The target is a bacterial carrier domain-containing protein.

Target sequence: MSVRLKVVSAMRQVASEQERQLSALDDEAVLANSGLDSLCFAIIVARLEDELGVDPFTASEEVYFPVTLSDFVSLYEHAVAA

Starting antibody Fv, numbered sequentially along each chain: VH: EVQLVESGGGLIQPGGSLRLSCAASGLTFKTSYISWVRQAPGKGLEWVSVLILGRFIAYAGSVKGRFTISRDNSKNTLYLQMNSLRAEDTAVYYCARANLRGVFDVWGQGTTVTVSS VL: DIQMTQSPSSLSASVGDRVTITCRASQSISNYLNWYQQKPGKAPKLLIYAASSLESGVPSRFSGSGSGTDFTLTISSLQPEDFATYYCQQSEGIPPWTFGPGTKVDIK

Backbone model:
Amino acid sequence: MSVRLKVVSAMRQVASEQERQLSALDDEAVLANSGLDSLCFAIIVARLEDELGVDPFTASEEVYFPVTLSDFVSLYEHAVAA
Amino acid sequence: EVQLVESGGGLIQPGGSLRLSCAASGLTFKTSYISWVRQAPGKGLEWVSVLILGRFIAYAGSVKGRFTISRDNSKNTLYLQMNSLRAEDTAVYYCARANLRGVFDVWGQGTTVTVSS
Amino acid sequence: DIQMTQSPSSLSASVGDRVTITCRASQSISNYLNWYQQKPGKAPKLLIYAASSLESGVPSRFSGSGSGTDFTLTISSLQPEDFATYYCQQSEGIPPWTFGPGTKVDIK
């Protein structure tokens, strides 16, 4: 399963578990308008770290908060490739 | 017990630089939203910057490009590097933790920054 | 950006008065609204979260109500220690989260 599919799957699973309505997830989708709250986002990032085996916390680089789904996916694609 | 302690405030001239510290205890950055929030004399609370779940950062437009957030994981300490300071940056700077639902339930005592000729 | 307003900006009241402060969000924030008390020279202190839930250790004379865009903080019988500035804060969605401009409660 691609990184993109894993990210989208985690977002859908967590939104369903937290009883949140998730908007359409195309690449231009703005995360702030997705229907996710801060708790959902925290669960999603923790699950992706476990599933993908990455820990961006140990990175020393400044990492701006992603705006779109594409930005969010790219962060994990970069982390997996490193 | 969760505690936040700010330090590094002082008097500085316009155009100067200053680095604030927020020493955290009883929390981990990975499960927290740690913000710098400032309050100008006689004014309300203004969000400045945030460390999001120990992974991401964001800035208010008024400080973007001049202020930089960073951390030292070994000291469990968050920093705010403030460059190109202006008179309007004069404020008490608080470090505050928001829980996973965005509630600011822990605040430091604040550190005062005065930017004056 | 979700913009927060508060009304009134200030008020004067006597000990024992019922005080009502309102907060309005520029769009629906469901019940993701929190209230803080701040006394001069002190950090803000959490009073109410999730619009109506009382934080531990906060006196029961404080209550919150509302959902969507309109929210109210009520002090049922004002005490001397309640003279302070009160801030609402929205926590809808992902950060940044915004504060209202504050309501100052002064002794009459």

All structures and binding outcomes here are computer predictions, not measurements.

Q: With the starting design as the baseline, what does heavy S32D + R55K do?

A: Predicted affinity falls sharply. Heavy Ser32 has no stable contact, but heavy Arg55 lies against target Val45 and forms a salt bridge with target Glu49. Lysine keeps the charge yet may miss arginine's geometry, while aspartate adds negative charge near an acidic surface. The mutant cannot be placed reliably on the target, and either substitution could be responsible.

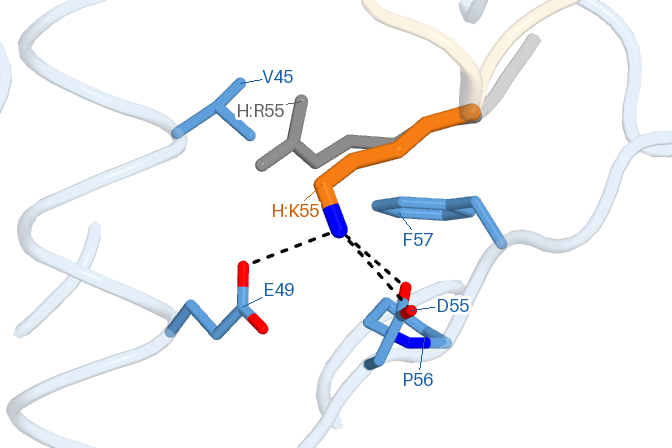
Heavy R55K is shown near target Val45, Glu49 and Phe57, with the old side chain gray, the new one orange and the target's residues blue. In every panel, a dashed line is a polar contact in that particular model; the text goes by what most predictions agree on, which may be fewer bonds.

Q: How does heavy I52L + G54Y fare?

A: The predicted effect is strongly negative, with no dependable bound structure. In CDR-H2, heavy Ile52 rests on target Phe65, while heavy Gly54 makes no lasting contact. Leucine branches differently and may fit the ring less well, and tyrosine may be too bulky for a glycine site.

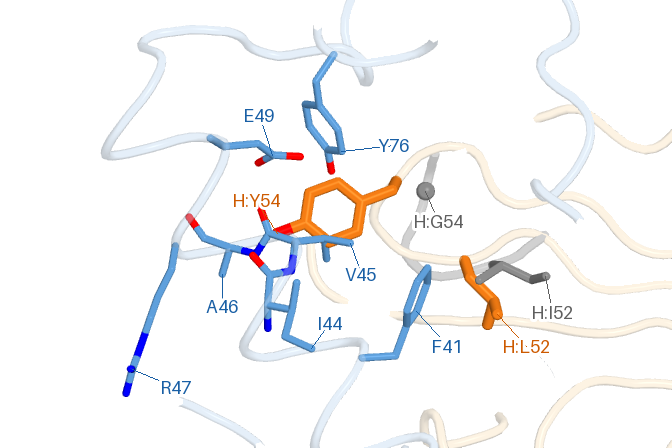
Heavy I52L + G54Y is overlaid on the baseline pose near target Phe41, Val45 and Glu49.

Q: What happens with heavy K30V + F56V?

A: Predicted affinity falls steeply, and the binding mode becomes uncertain. Valine cannot replace the salt bridge from heavy Lys30 to target Asp55. It is also much smaller than heavy Phe56, whose ring nestles among target Phe41, Val63, Tyr64, Phe65, Pro66 and Leu75. Either loss could matter.

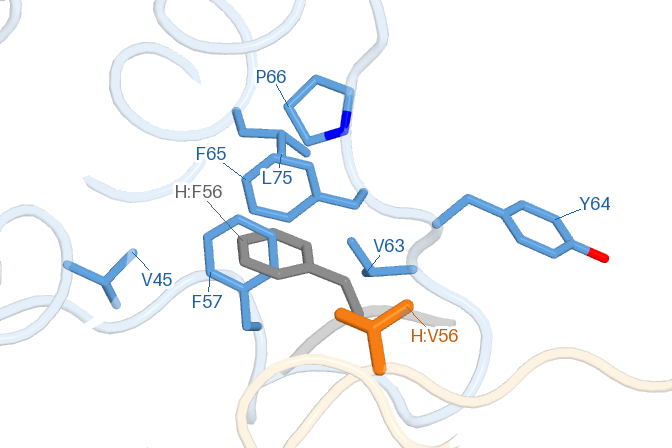
Heavy F56V is shown with target Val63, Tyr64, Phe65, Pro66 and Leu75.

Q: What is the result of heavy F56M?

A: The predicted effect is negative. Methionine still reaches target Phe41, Tyr64, Phe65 and Pro66 and picks up Phe57, but loses Val63 and Leu75. This suggests that a flat ring fills the hydrophobic patch better than a flexible chain does.

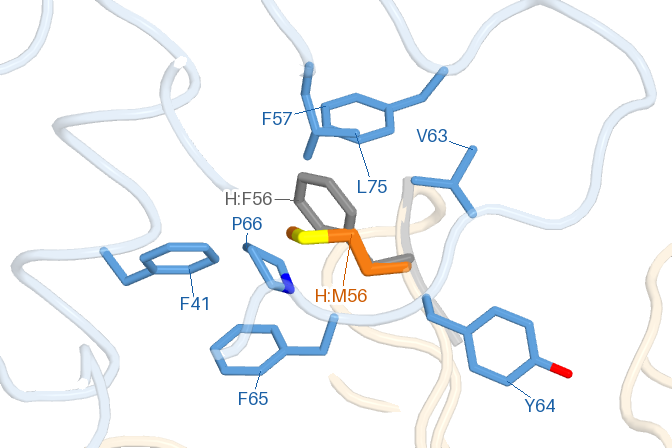
Heavy F56M appears among target Phe41, Phe57, Val63, Phe65 and Leu75.

Q: How does the baseline respond to heavy G54E?

A: There is a large fall in predicted affinity. Heavy Gly54 has no stable contact to lose and the mutant's placement is unreliable, so contacts do not explain it. Glycine may allow a tight fit or a backbone turn that other residues resist, and repulsion from target Asp55 could add to the cost.

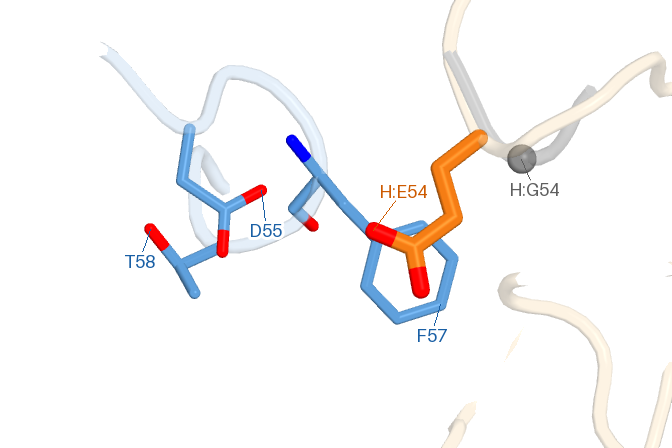
Heavy G54E is overlaid on the baseline pose beside target Asp55, Phe57 and Thr58.

Q: What does light I94R do?

A: Predicted affinity falls a long way, and no convincing complex emerges. Light Ile94, in CDR-L3, sits against target Leu31, Ala32, Phe41 and Phe65. These nonpolar side chains probably offer little to offset the cost of burying arginine's charge.

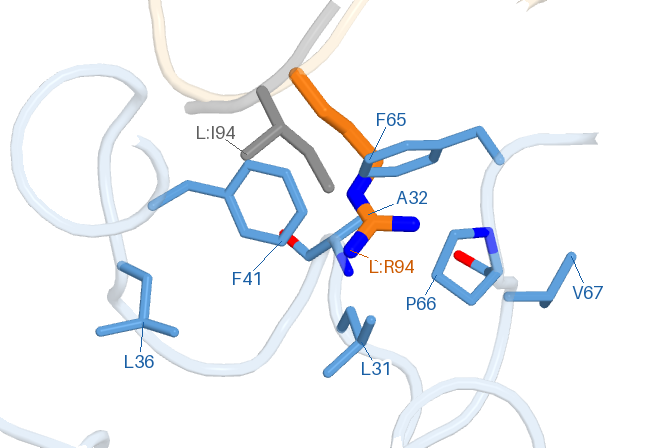
Light I94R is overlaid on the baseline pose among target Leu31, Ala32, Phe41 and Phe65.

Q: What follows from heavy Y33W?

A: The predicted effect is severely negative. Heavy Tyr33, in CDR-H1, presses against target Ser38 and hydrogen-bonds to its backbone. Tryptophan is larger and lacks the hydroxyl, so it may spoil both the fit and the bond, though the mutant's structure is too uncertain to confirm this.

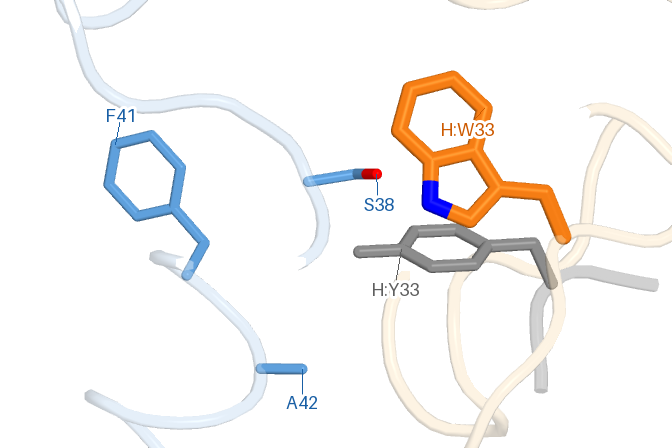
Heavy Y33W is shown with target Ser38, Phe41 and Ala42.

Q: How does heavy R101K + light I94L fare?

A: Predicted affinity rises, and this mutant becomes the baseline. In CDR-H3, heavy Arg101 only grazes target Asp37, Ser38 and Leu39, whereas lysine settles against Leu39 and keeps the positive charge. Light Leu94 gives up target Ala32 but retains Leu31, Phe41 and Phe65, so that patch still has a hydrophobic partner. The gain could come from either substitution or both.

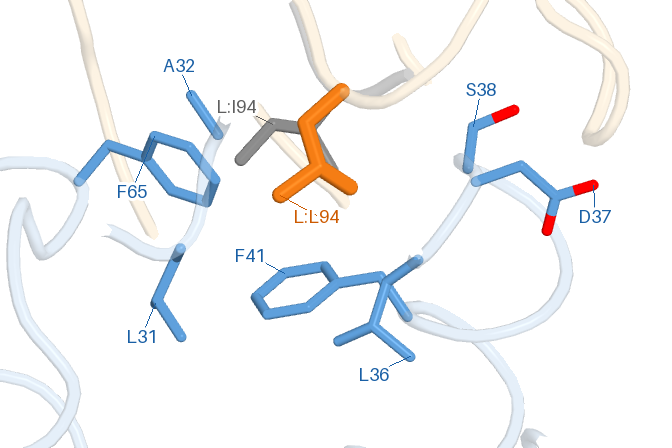
Light I94L appears among target Leu31, Ala32, Phe41 and Phe65.

Q: What happens with heavy Y59R + light L94K?

A: Predicted affinity falls far below the new baseline, with no trustworthy pose. In the baseline, heavy Tyr59 hydrogen-bonds to target Glu62 and leans on target Tyr64. Arginine could in principle pair with the glutamate, but it removes the aromatic ring. Lysine at light 94 brings charge to a nonpolar patch, as arginine does there, making it a plausible but unproven cause.

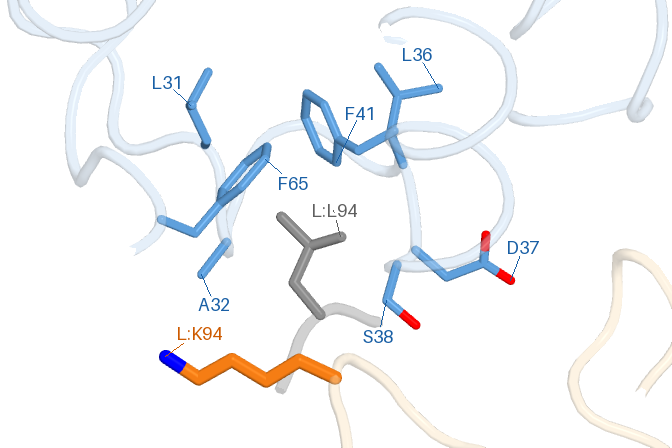
Light L94K is shown with target Leu31, Asp37, Phe41 and Phe65.

Q: What is the result of heavy K30L + F56V?

A: The predicted effect is strongly negative, and the bound arrangement is unclear. In this baseline, heavy Lys30 pairs with target Asp55 and touches target Phe57, while heavy Phe56 meets target Phe41, Phe65, Pro66 and Leu75. Leucine at heavy 30 does not rescue the combination tried with valine. Both versions remove a charge and a ring together, so the costs cannot be separated.

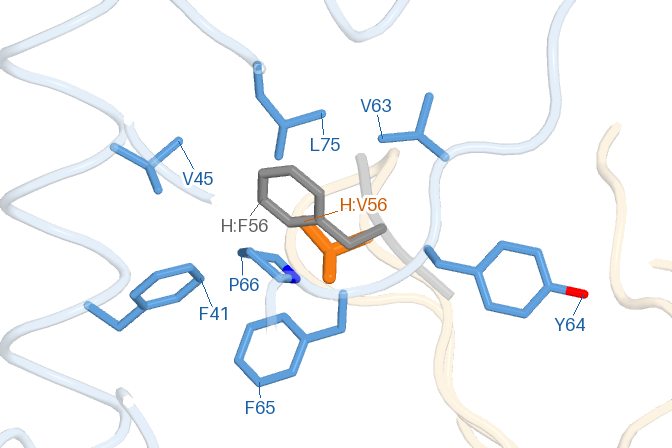
Heavy F56V is overlaid on the baseline pose near target Phe41, Phe65, Pro66 and Leu75.

Q: How does the baseline respond to heavy I57V?

A: The predicted effect is positive, and the substitution joins the baseline. Like isoleucine, heavy Val57 lies against target Glu62 and Tyr64, and its backbone hydrogen-bonds to those of target Val63 and Phe65. The unchanged contacts do not explain the gain. Valine keeps the beta branching that suits an extended backbone, and its smaller size may ease the fit.

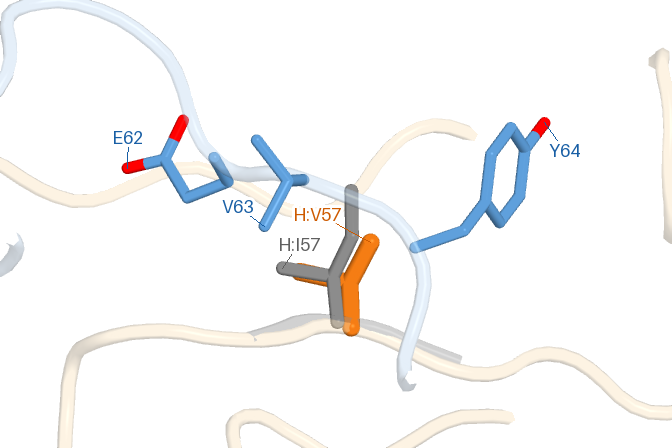
Heavy I57V appears beside target Glu62, Val63 and Tyr64.

Q: What does heavy G54I + light L94N do?

A: Predicted affinity falls heavily, leaving no reliable picture of the complex. Heavy Gly54 just brushes target Phe57, and isoleucine may crowd or strain the loop there. Light Leu94 contacts target Leu31, Asp37, Phe41 and Phe65, a mostly oily surface that polar asparagine probably suits less well. Either could account for the fall.

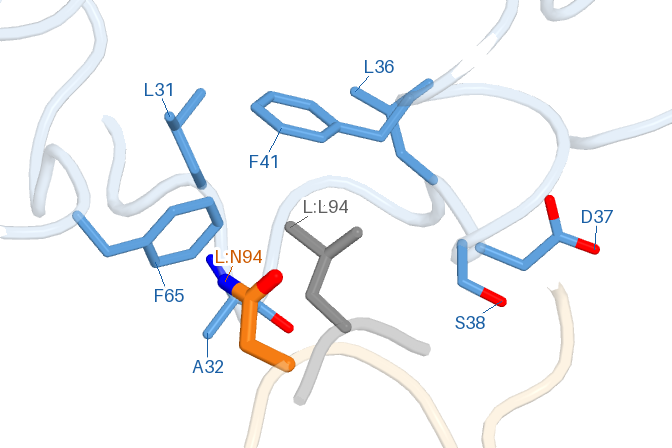
Light L94N is overlaid on the baseline pose among target Leu31, Asp37, Phe41 and Phe65.

Q: What follows from heavy L51I + light G93E?

A: The predicted effect is large and negative. Heavy Leu51 makes only glancing contact with target Glu62, whereas light Gly93 forms a main-chain hydrogen bond with target Ser38. Glutamate might disturb that close approach or repel target Asp37. However, the mutant's pose is uncertain, and the heavy substitution may contribute.

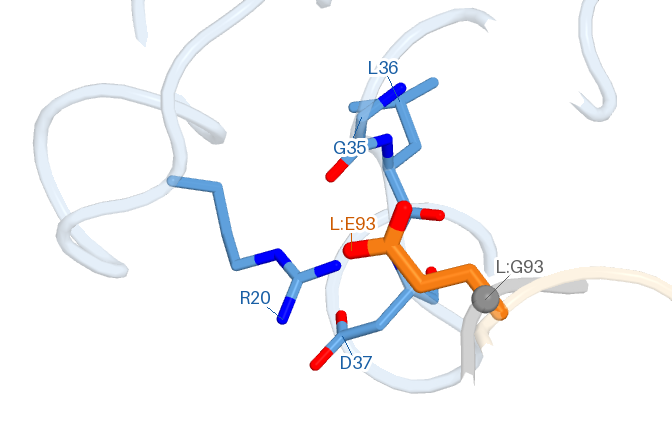
Light G93E is overlaid on the baseline pose near target Arg20, Gly35, Leu36 and Asp37.

Q: How does heavy G54M fare?

A: Predicted affinity falls sharply. Methionine makes fuller contact with target Phe57 than glycine does, but other interactions disappear. Heavy Phe29 leaves that same residue, heavy Arg71 loses its hydrogen bond to that residue's backbone, and heavy Lys30 loses its salt bridge to target Asp55. The added side chain seems to displace more than it supplies, consistent with every other mutant that replaces this glycine.

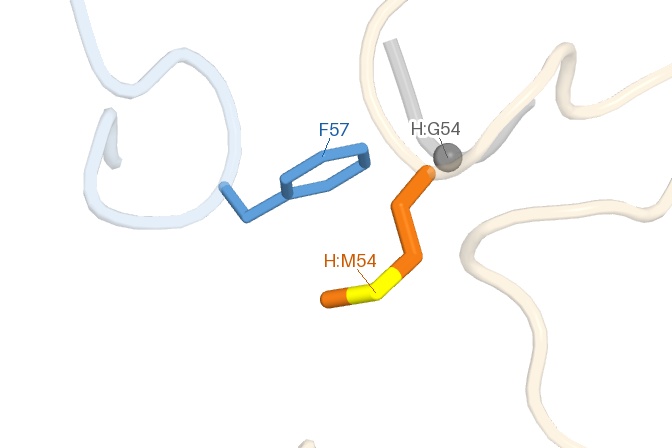
Heavy G54M is shown beside target Phe57.

Q: What happens with heavy L53I?

A: The predicted effect is strongly negative. Heavy Leu53 lies along a target helix, against Phe41, Ala42 and Val45. Isoleucine is the same size but branches nearer the backbone, which may upset that fit or the loop's shape. Without a dependable mutant structure, this remains an inference.

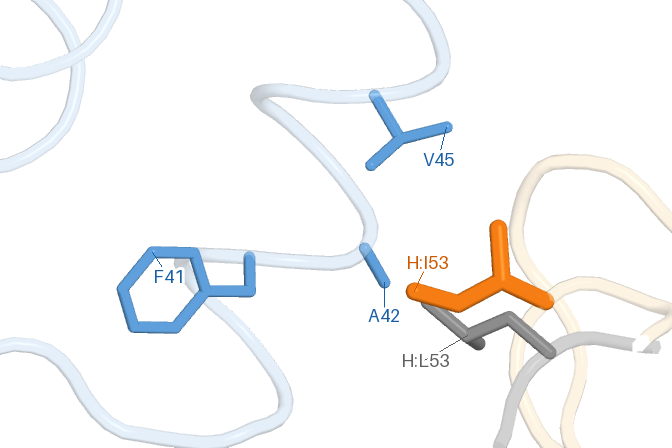
Heavy L53I appears with target Phe41, Ala42 and Val45.

The best design overall carries heavy I57V + heavy R101K + light I94L. Its predicted affinity is far above that of the start, and its interface is modelled with moderate confidence.

Final sequence: VH: EVQLVESGGGLIQPGGSLRLSCAASGLTFKTSYISWVRQAPGKGLEWVSVLILGRFVAYAGSVKGRFTISRDNSKNTLYLQMNSLRAEDTAVYYCARANLKGVFDVWGQGTTVTVSS VL: DIQMTQSPSSLSASVGDRVTITCRASQSISNYLNWYQQKPGKAPKLLIYAASSLESGVPSRFSGSGSGTDFTLTISSLQPEDFATYYCQQSEGLPPWTFGPGTKVDIK

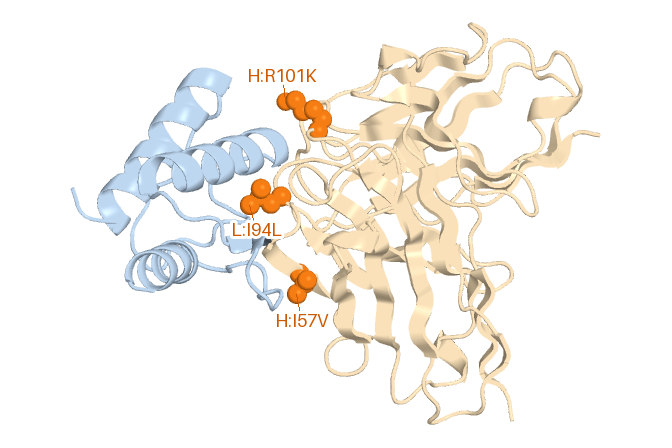
The whole final complex shows the target in pale blue and the binder in pale orange, with side chains that differ from the start as orange spheres.

Against this target, the predictions favor closely fitted hydrophobic side chains around target Phe41 and Phe65: an aromatic ring at heavy 56, leucine at heavy 53, the retained isoleucine at heavy 52, and an aliphatic residue such as leucine at light 94. They prefer valine to isoleucine at heavy 57, where the backbones pair. Heavy Tyr33, heavy Leu100 and light Gly93 hold the target's Ser38 and Leu39 stretch through hydrogen bonds.

Around this core, the final model matches charges. Heavy Lys30, Arg55, Arg71 and Lys101 pair with target Asp55, Glu49, Glu62 and Asp37, respectively, and light Glu92 pairs with target Arg20, although no mutant tests one of these pairs alone.

The predictions also favor keeping glycine at heavy 54 and, less certainly, at light 93. They argue against charged or polar residues at light 94, losing the ring at heavy 56, tryptophan at heavy 33, and even the shift to isoleucine at heavy 53.